Mutating a minibinder against a bacterial ribonuclease P protein

The target was the protein component of ribonuclease P from a Candidatus Saccharibacteria bacterium. In bacteria, this protein assists a catalytic RNA in trimming transfer RNA precursors. The binding site spanned helices, loops and a strand, and mixed many arginines and lysines with nonpolar patches.

Target sequence: MIRRANRFHGHHSVSKVRGDVLHGRFLSLRFAPNKKHDYRLAVVVSKKVASKAVTRNRIRRRVFELVRSQGRVTNTPIDAIFYAKTADIASISAQDLADEVLSLTKKALSRLS

Starting binder, a 79-residue minibinder: SKEEDDRLERQVQELLRKYPAEARRFVALARAGDVEGMRAWVRRMRRRFREEGQADAFEVFLNLVMSDNGFYVYPSDLQ

Folding the sequences together gives this model.
């Protein structure tokens, strides 16, 4: 795997992203251009949204893999933070979740261009 | 399934009680930016969980330790 730092370090790093917020049915996306040559991605699932660690882990995996496989965020110098609004993300259809991730991503990238 | 999820949840909570010092050690390495130390820790702990028959719990355990401390790196980045 090519070594790239595509992550936020610490709660302070995530809270420093100052950007627009787009709201979907299951997710919110905060985003901003960054001056790096690469993307940074976080998927945030609070204990208020899902109390079980297994559920939070499943939500993070589902969203992260869609973002990576769709290849839009990963090819842009963008700070992108997805916030889970509901535990239902762990169980909704892959197509419904994929549609929302793509819709939010396309809107965010359109606003940056 | 719900039954498998409940068992894994109990497993992970038990492992958090069993390895509090290791969780603290990982957090310290992460705060120091010691990426090679973090990778060594992941290799050692993944092996330990596997030898204990708890390989499936390791990803959830590591993700919980990371996210509770504000780190949003997937374990594959620490190989």
């Amino acid at each position: 795997m090519i070594r790239r730092a595509n992550r936020f370090h610490g709660h302070h790093s995530v809270s420093k992203v100052r950007g627009d917020v787009l709201h979907g049915r299951f997710l919110s996306l905060r985003f901003a251009p960054n001056k790096k040559h690469d993307y940074r991605l976080a998927v945030v699932v609070s204990k208020k949204v899902a109390s079980k660690a297994v559920t939070r882990n499943r939500i993070r995996r589902r969203v992260f893999e869609l973002v990576r496989s769709q290849g839009r965020v990963t090819n842009t110098p963008i700070d992108a933070i997805f916030y889970a609004k509901t535990a239902d993300i762990a169980s909704i259809s892959a197509q419904d979740l994929a549609d929302e991730v793509l819709s939010l991503t396309k809107k965010a990238l359109s606003r940056l261009s | 399934s719900k039954e498998e999820d409940d068992r894994l949840e109990r497993q992970v909570q038990e492992l958090l009680r069993k390895y509090p010092a290791e969780a603290r050690r990982f957090v310290a390495l992460a705060r120091a930016g010691d990426v090679e130390g973090m990778r060594a820790w992941v290799r050692r702990m993944r092996r330990r969980f596997r030898e204990e028959g708890q390989a499936d719990a390791f990803e959830v355990f590591l993700n919980l330790v990371m996210s509770d401390n504000g780190f949003y790196v997937y374990p594959s980045d620490l190989q």

All structures and binding changes described here were computed predictions, not laboratory measurements.

In the starting model, the binder's first and fourth helices lay against the target between Lys52 and Arg61, while its C-terminal loop reached target residues including His9, Val44 and Phe64. Each variant was compared with the reference, meaning the best design up to that point.

Following the introduction of methionine in place of Gly70, in the binder's terminal loop, predicted binding was about as tight as before. The glycine had made a backbone hydrogen bond with target Gly10, whereas methionine rested against target His11 and Val44. The binder shifted, and its Asp5 left target Val54. Gains and losses may have cancelled, and the mutation was not kept.

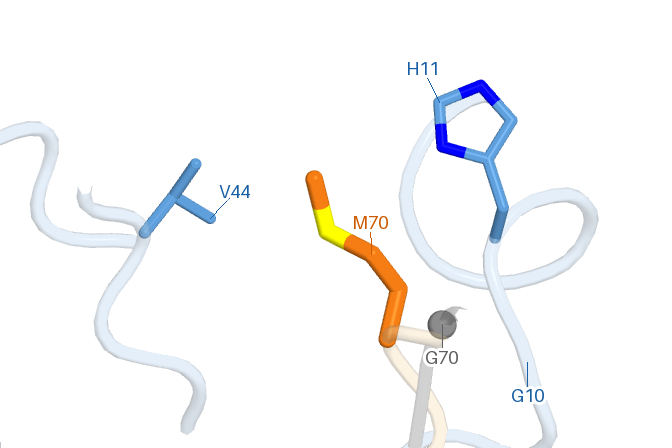
Methionine in place of Gly70 near target Gly10, His11 and Val44, with the old residue in gray, the new side chain in orange and target residues in blue. The close-ups each come from a single predicted structure, whose polar contacts are dashed; the text follows the consensus of the predictions, so the two can differ.

As a result of lysine in place of Glu9, in the first helix, predicted affinity fell sharply. The glutamate had lain against target Lys52 and Ala53 and hydrogen-bonded to the backbone of Ala53 and Val54. The variant could not be placed reliably on the target and was dropped. A likely reason is that lysine cannot accept hydrogen bonds from backbone amides as a carboxylate does, and brings positive charge to an already basic surface.

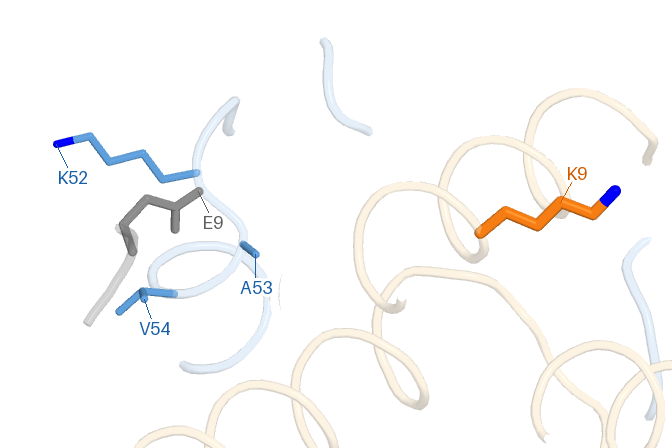
Lysine in place of Glu9, overlaid on the reference pose beside target Lys52, Ala53 and Val54.

With tryptophan in place of Glu9, aspartate in place of Glu59, tyrosine in place of Asp68 and lysine in place of Asp77, the binder was predicted to grip the target far worse. In the reference, Glu59 on the fourth helix formed a salt bridge with target Arg61, Asp68 grazed target Lys47, and loop residue Asp77 met target Met1. No dependable pose emerged. Losing the Glu9 hydrogen bonds and several negative charges was a plausible cause, but no single mutation could be blamed.

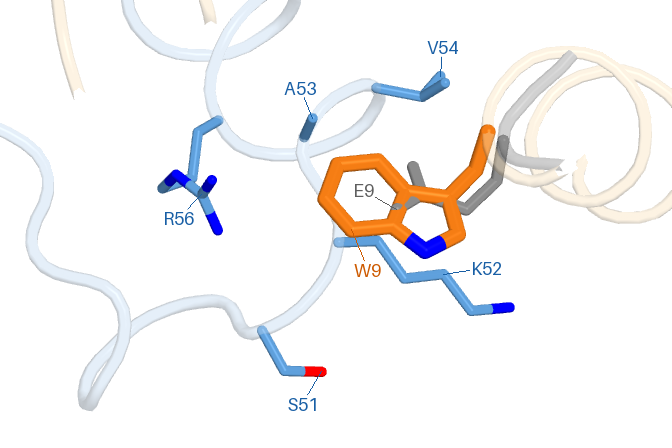
Tryptophan in place of Glu9, overlaid on the reference pose near target Lys52, Ala53, Val54 and Arg56.

Relative to the reference, still the starting design, tyrosine in place of Leu8 and glutamate in place of Asp77 made the modelled interaction weaker. Leu8, in the first helix, had made a nonpolar contact with target Val54, and Asp77 had touched target Met1. Either longer side chain might have fitted poorly, but the variant's placement was too uncertain to tell. Neither was kept.

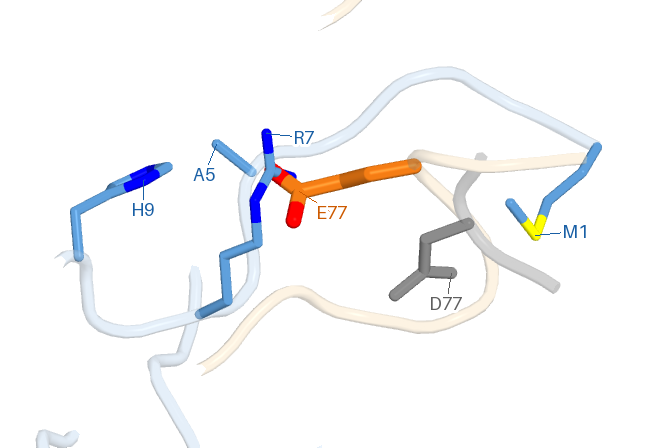
Glutamate in place of Asp77, overlaid on the reference pose near target Met1, Ala5, Arg7 and His9.

In terms of predicted binding, aspartate in place of Tyr74 made the binder far superior to the reference. This loop tyrosine had leaned on target Arg61 and Phe64. Aspartate kept the Phe64 contact and formed a salt bridge with target Arg68. The binder also repositioned, so that its Tyr72 hydrogen-bonded backbone to backbone with target Val43 and its Val73 reached target Phe8. A small acid apparently suited this arginine-rich helix and may have let the loop settle against the target strand. This variant became the reference.

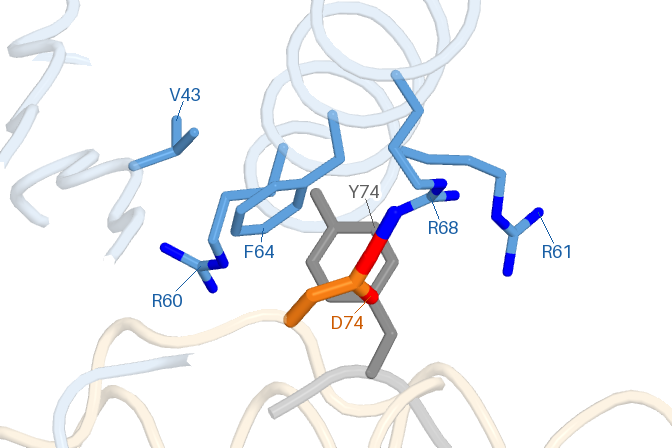
Aspartate in place of Tyr74, with target Val43, Arg60, Arg61, Phe64 and Arg68.

Following the introduction of glycine in place of Val73 and arginine in place of Ser76, the binder was expected to bind more tightly. Valine had contacted target Arg7 and Phe8, while glycine hydrogen-bonded through its backbone to target Arg60. Serine had only skimmed target Arg68, while arginine formed a salt bridge with target Glu65, despite lying near the positive Arg61. Backbone flexibility and the new charge pair could each have helped, and both mutations were carried forward.

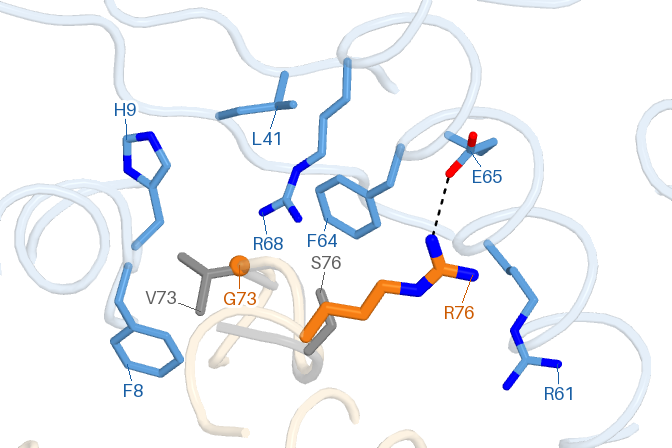
Glycine in place of Val73 and arginine in place of Ser76, with target Phe8, Arg61, Glu65 and Arg68.

As a result of aspartate in place of Asn63, in the fourth helix, computed affinity was essentially unchanged. Asparagine had touched target Asn57 and hydrogen-bonded to Arg60. Aspartate lay against both, with a hydrogen bond to Asn57 and a salt bridge to Arg60. The cost of stripping water from a charged group may have offset the new pairing. Asn63 stayed.

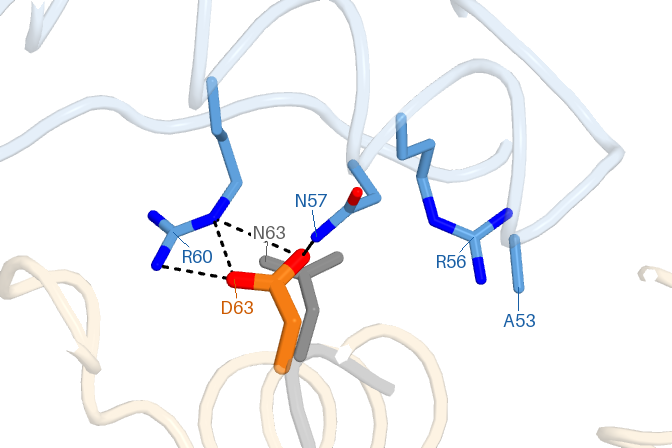
Aspartate in place of Asn63, with target Ala53, Arg56, Asn57 and Arg60.

With tyrosine in place of Asp5, asparagine in place of Gln13, isoleucine in place of Met66 and serine in place of Phe71, the modelled grip was far worse. On the first helix, Asp5 had rested on target Val54 and Gln13 had brushed Ala53. Met66, on the fourth, had no consistent partner, and Phe71 in the loop had covered target Gly10. Removing that ring or the negative charge might have mattered, but without a trustworthy pose the cause remained open. The set was discarded.

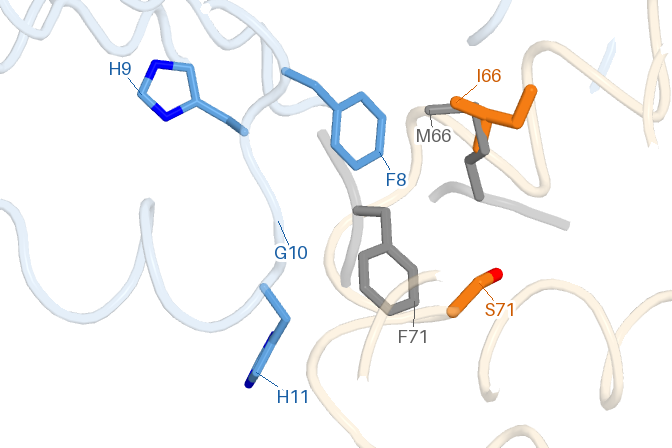
Serine in place of Phe71 and isoleucine in place of Met66, overlaid on the reference pose near target Phe8, His9, Gly10 and His11.

Relative to the reference, isoleucine in place of Val27 made the predicted interaction neither stronger nor weaker. Neither side chain at this second-helix position engaged the target consistently. A new contact between binder Val35 and target Ala5 brought no evident benefit, and Val27 was retained.

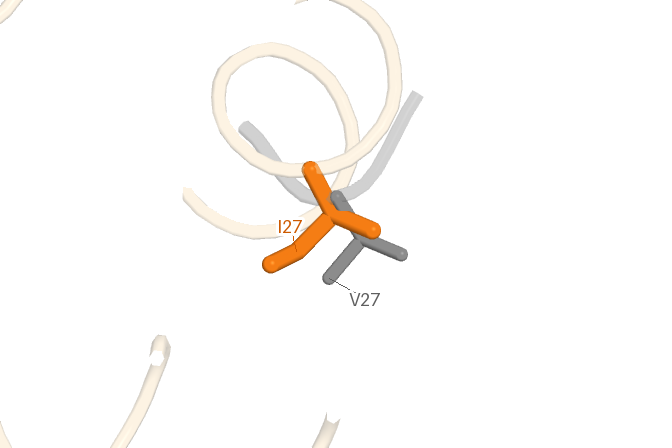
Isoleucine in place of Val27, with no target residue near enough to be drawn.

In terms of predicted binding, tryptophan in place of Asp74 and asparagine in place of Arg76 made the binder far inferior to the reference. The salt bridges to target Arg68 and Glu65 disappeared. Tryptophan lay instead against target Arg7 and His9, hydrogen-bonding to the backbone of Phe8, and asparagine scarcely reached Met1. The shifted binder gained contacts with target Gly10, His11 and Arg60, but lost the backbone hydrogen bonds of its Tyr72 and a salt bridge from its Asp68 to target Lys47. The charged loop residues, which were retained, had probably helped hold the loop in register.

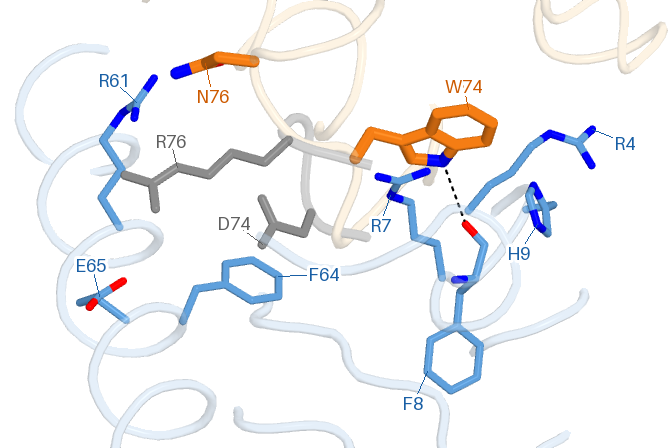
Tryptophan in place of Asp74 and asparagine in place of Arg76, with target Arg7, Phe8, His9, Phe64 and Glu65.

Following the introduction of alanine in place of Glu14, lysine in place of Arg46, serine in place of Leu64 and phenylalanine in place of Tyr72, the binder was predicted to bind more tightly. Positions 14 and 46, in the first and third helices, had no regular target contact before or after. Serine, on the fourth helix, kept only a trace of leucine's contact with target Ala53. Phenylalanine, like tyrosine, sat against target Val14 and Val44 and made backbone hydrogen bonds to Val43 and Arg60. Elsewhere, binder Glu59 gained a salt bridge with target Arg61. The contacts did not single out a responsible mutation, and all four entered the new reference.

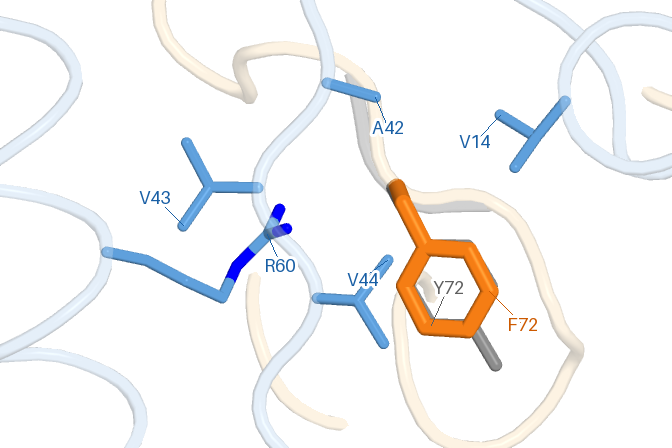
Phenylalanine in place of Tyr72, with target Val14, Ala42, Val43, Val44 and Arg60.

As a result of isoleucine in place of Leu8, serine in place of Gly70, asparagine in place of Asp74 and glutamate in place of Asp77, predicted affinity decreased. Isoleucine still met target Val54. Serine traded a faint contact with target His11 for a backbone hydrogen bond with Val14, and glutamate left target His9. Asparagine stayed on target Phe64 but, being neutral, lost the Arg68 salt bridge. In the altered pose, binder Phe72 slid from target Val43 and Val44 toward Val17, and binder Glu59 lost its salt bridge. New contacts from binder Met66 and Ser67 apparently did not compensate, and the reference stood.

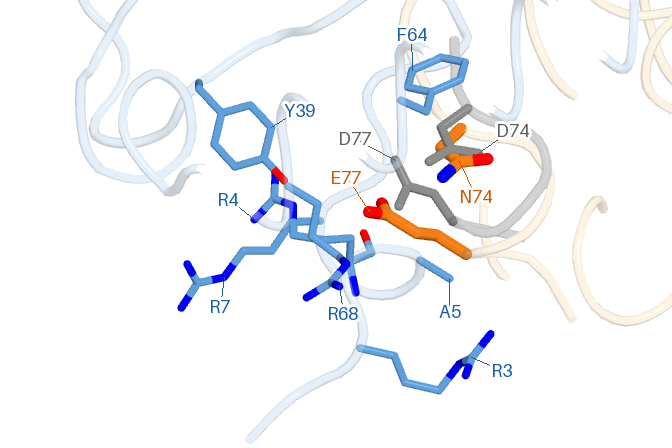
Glutamate in place of Asp77 and asparagine in place of Asp74, with target Ala5, Tyr39, Phe64 and Arg68.

With phenylalanine in place of Leu8 and asparagine in place of Asp77, the binder was expected to grip far worse. Phenylalanine preserved the contact with target Val54, while asparagine left target His9 to hydrogen-bond with the backbone of Asn6. The binder moved, making new contacts with target Phe8, Val14 and Val17, but its Phe72 lost hold of Val43, Val44 and Arg60. Displacement from the strand again seemed costly, though either mutation could have caused it. Both were set aside.

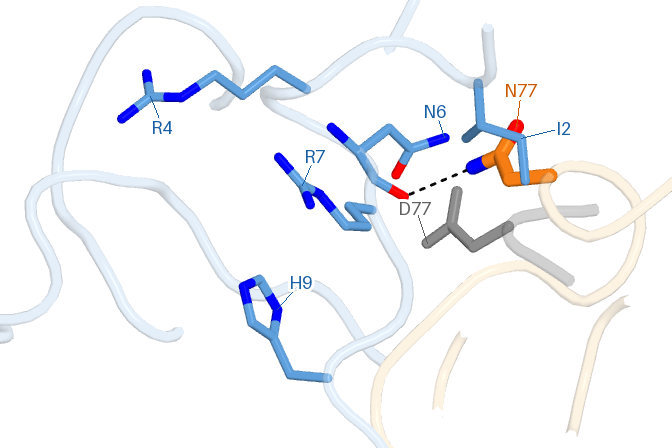
Asparagine in place of Asp77, with target Ile2, Arg4, Asn6, Arg7 and His9.

Relative to the reference, valine in place of Leu8, glutamine in place of Glu59, tyrosine in place of Val60 and alanine in place of Gly73 made the computed interaction weaker. Valine still touched target Val54, but glutamine gave up the salt bridge to Arg61. Tyrosine, on the fourth helix, kept target Val54 and Asn57 but lost Ala53. Alanine preserved the backbone bond to target Arg60 and added contact with Phe8. Binder Asn63 and Arg76 also stopped packing against target Arg60 and Arg61, respectively. A looser fit along the target helix may explain the result, and nothing was carried forward.

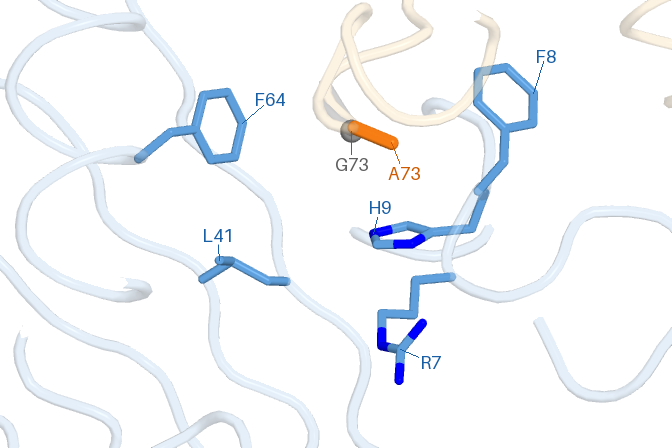
Alanine in place of Gly73, with target Arg7, Phe8, His9, Leu41 and Phe64.

In terms of modelled binding, glycine in place of Asp5, lysine in place of Ala30, phenylalanine in place of Asn69 and serine in place of Asp77 made the binder far inferior to the reference. Glycine all but lost target Val54, and serine exchanged His9 for a glancing contact with Phe8. On the second helix, where alanine had hardly reached the target, lysine lay against His9 and bonded to the Phe8 backbone. Position 69 had no stable partner either way, and binder Arg76 no longer packed against target Arg61. The added net positive charge may have been unfavorable at this basic site, and the variant was dropped.

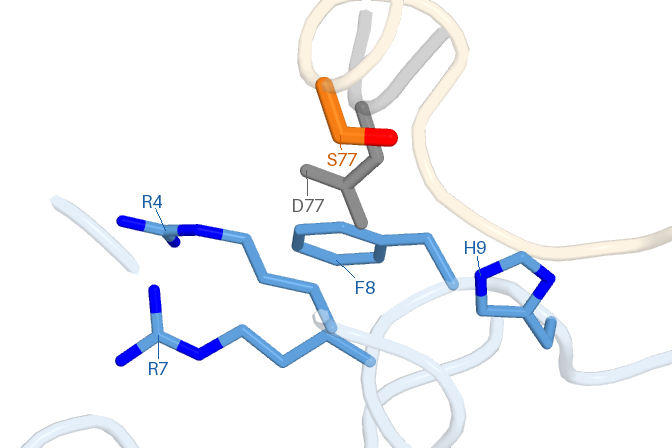
Serine in place of Asp77, with target Arg4, Arg7, Phe8 and His9.

Following the introduction of lysine in place of Arg39, in the third helix, the binder was predicted to bind about as tightly as the reference. Arginine had only grazed target Arg3 and Arg4, and lysine made no lasting contact. Binder Asp74 gained a salt bridge with target Arg61 and packing against Arg68, without evident benefit. Conserving the charge at a peripheral position probably changed little, and Arg39 stayed.

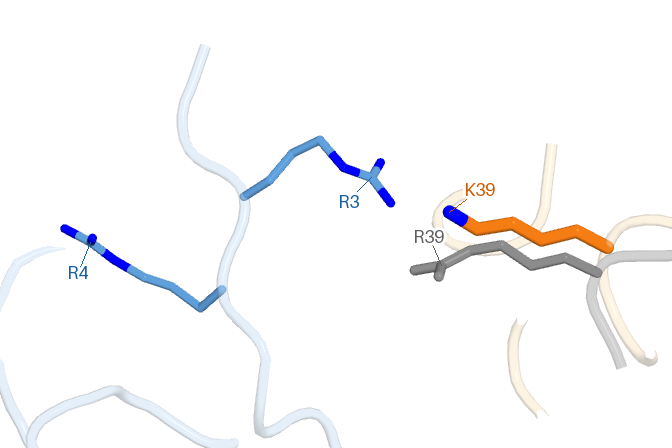
Lysine in place of Arg39, with target Arg3 and Arg4.

As a result of tyrosine in place of Phe72, a reversal of the earlier mutation, predicted affinity held about level. Both rings lay against target Val14 and Val44 with the same backbone hydrogen bonds, and binder Asp74 gained packing against target Arg68. The hydroxyl thus appeared unimportant, suggesting that the earlier gain owed more to the accompanying mutations. Phe72 was kept.

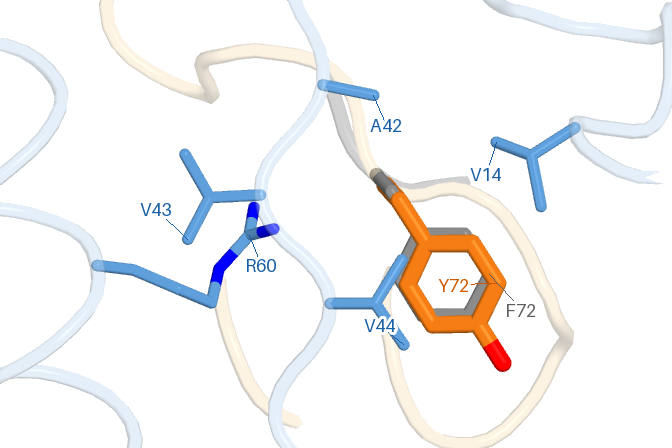
Tyrosine in place of Phe72, with target Val14, Ala42, Val43, Val44 and Arg60.

The best design overall differed from the start by Ala14, Lys46, Ser64, Phe72, Gly73, Asp74 and Arg76. It was predicted to bind far better than the starting binder, and its interface was modelled with confidence.

Final binder: SKEEDDRLERQVQALLRKYPAEARRFVALARAGDVEGMRAWVRRMKRRFREEGQADAFEVFLNSVMSDNGFFGDPRDLQ

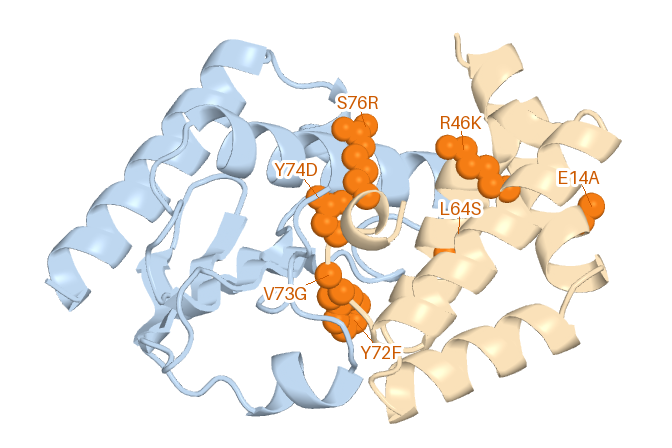
The final complex, with the target in pale blue, the binder in pale orange and side chains that differ from the start as orange spheres.

For this target, the predictions favored a terminal loop seated against the strand at Val43. Binder position 72 accepted either phenylalanine or tyrosine against target Val14 and Val44. Position 74 gave the clearest lesson, favoring a small acid beside target Phe64 and Arg68. Glycine at 73 and arginine at 76, the latter facing target Glu65, were favored as a pair.

On the binder's helices, the predictions favored glutamate at position 9 against the backbone of target Ala53 and Val54. The best model also had aliphatic Leu8 and Val60 around target Val54, and acidic Asp6, Glu59 and Asp68 facing target Lys52, Arg61 and Lys47, although none of these was tested alone. Asparagine and aspartate served about equally at position 63. The predictions argued against lysine at position 9 and against combinations that stripped acids from the interface or pulled the loop off the strand. Every variant that altered Leu8 or Asp77 also fared worse, though always with other mutations present.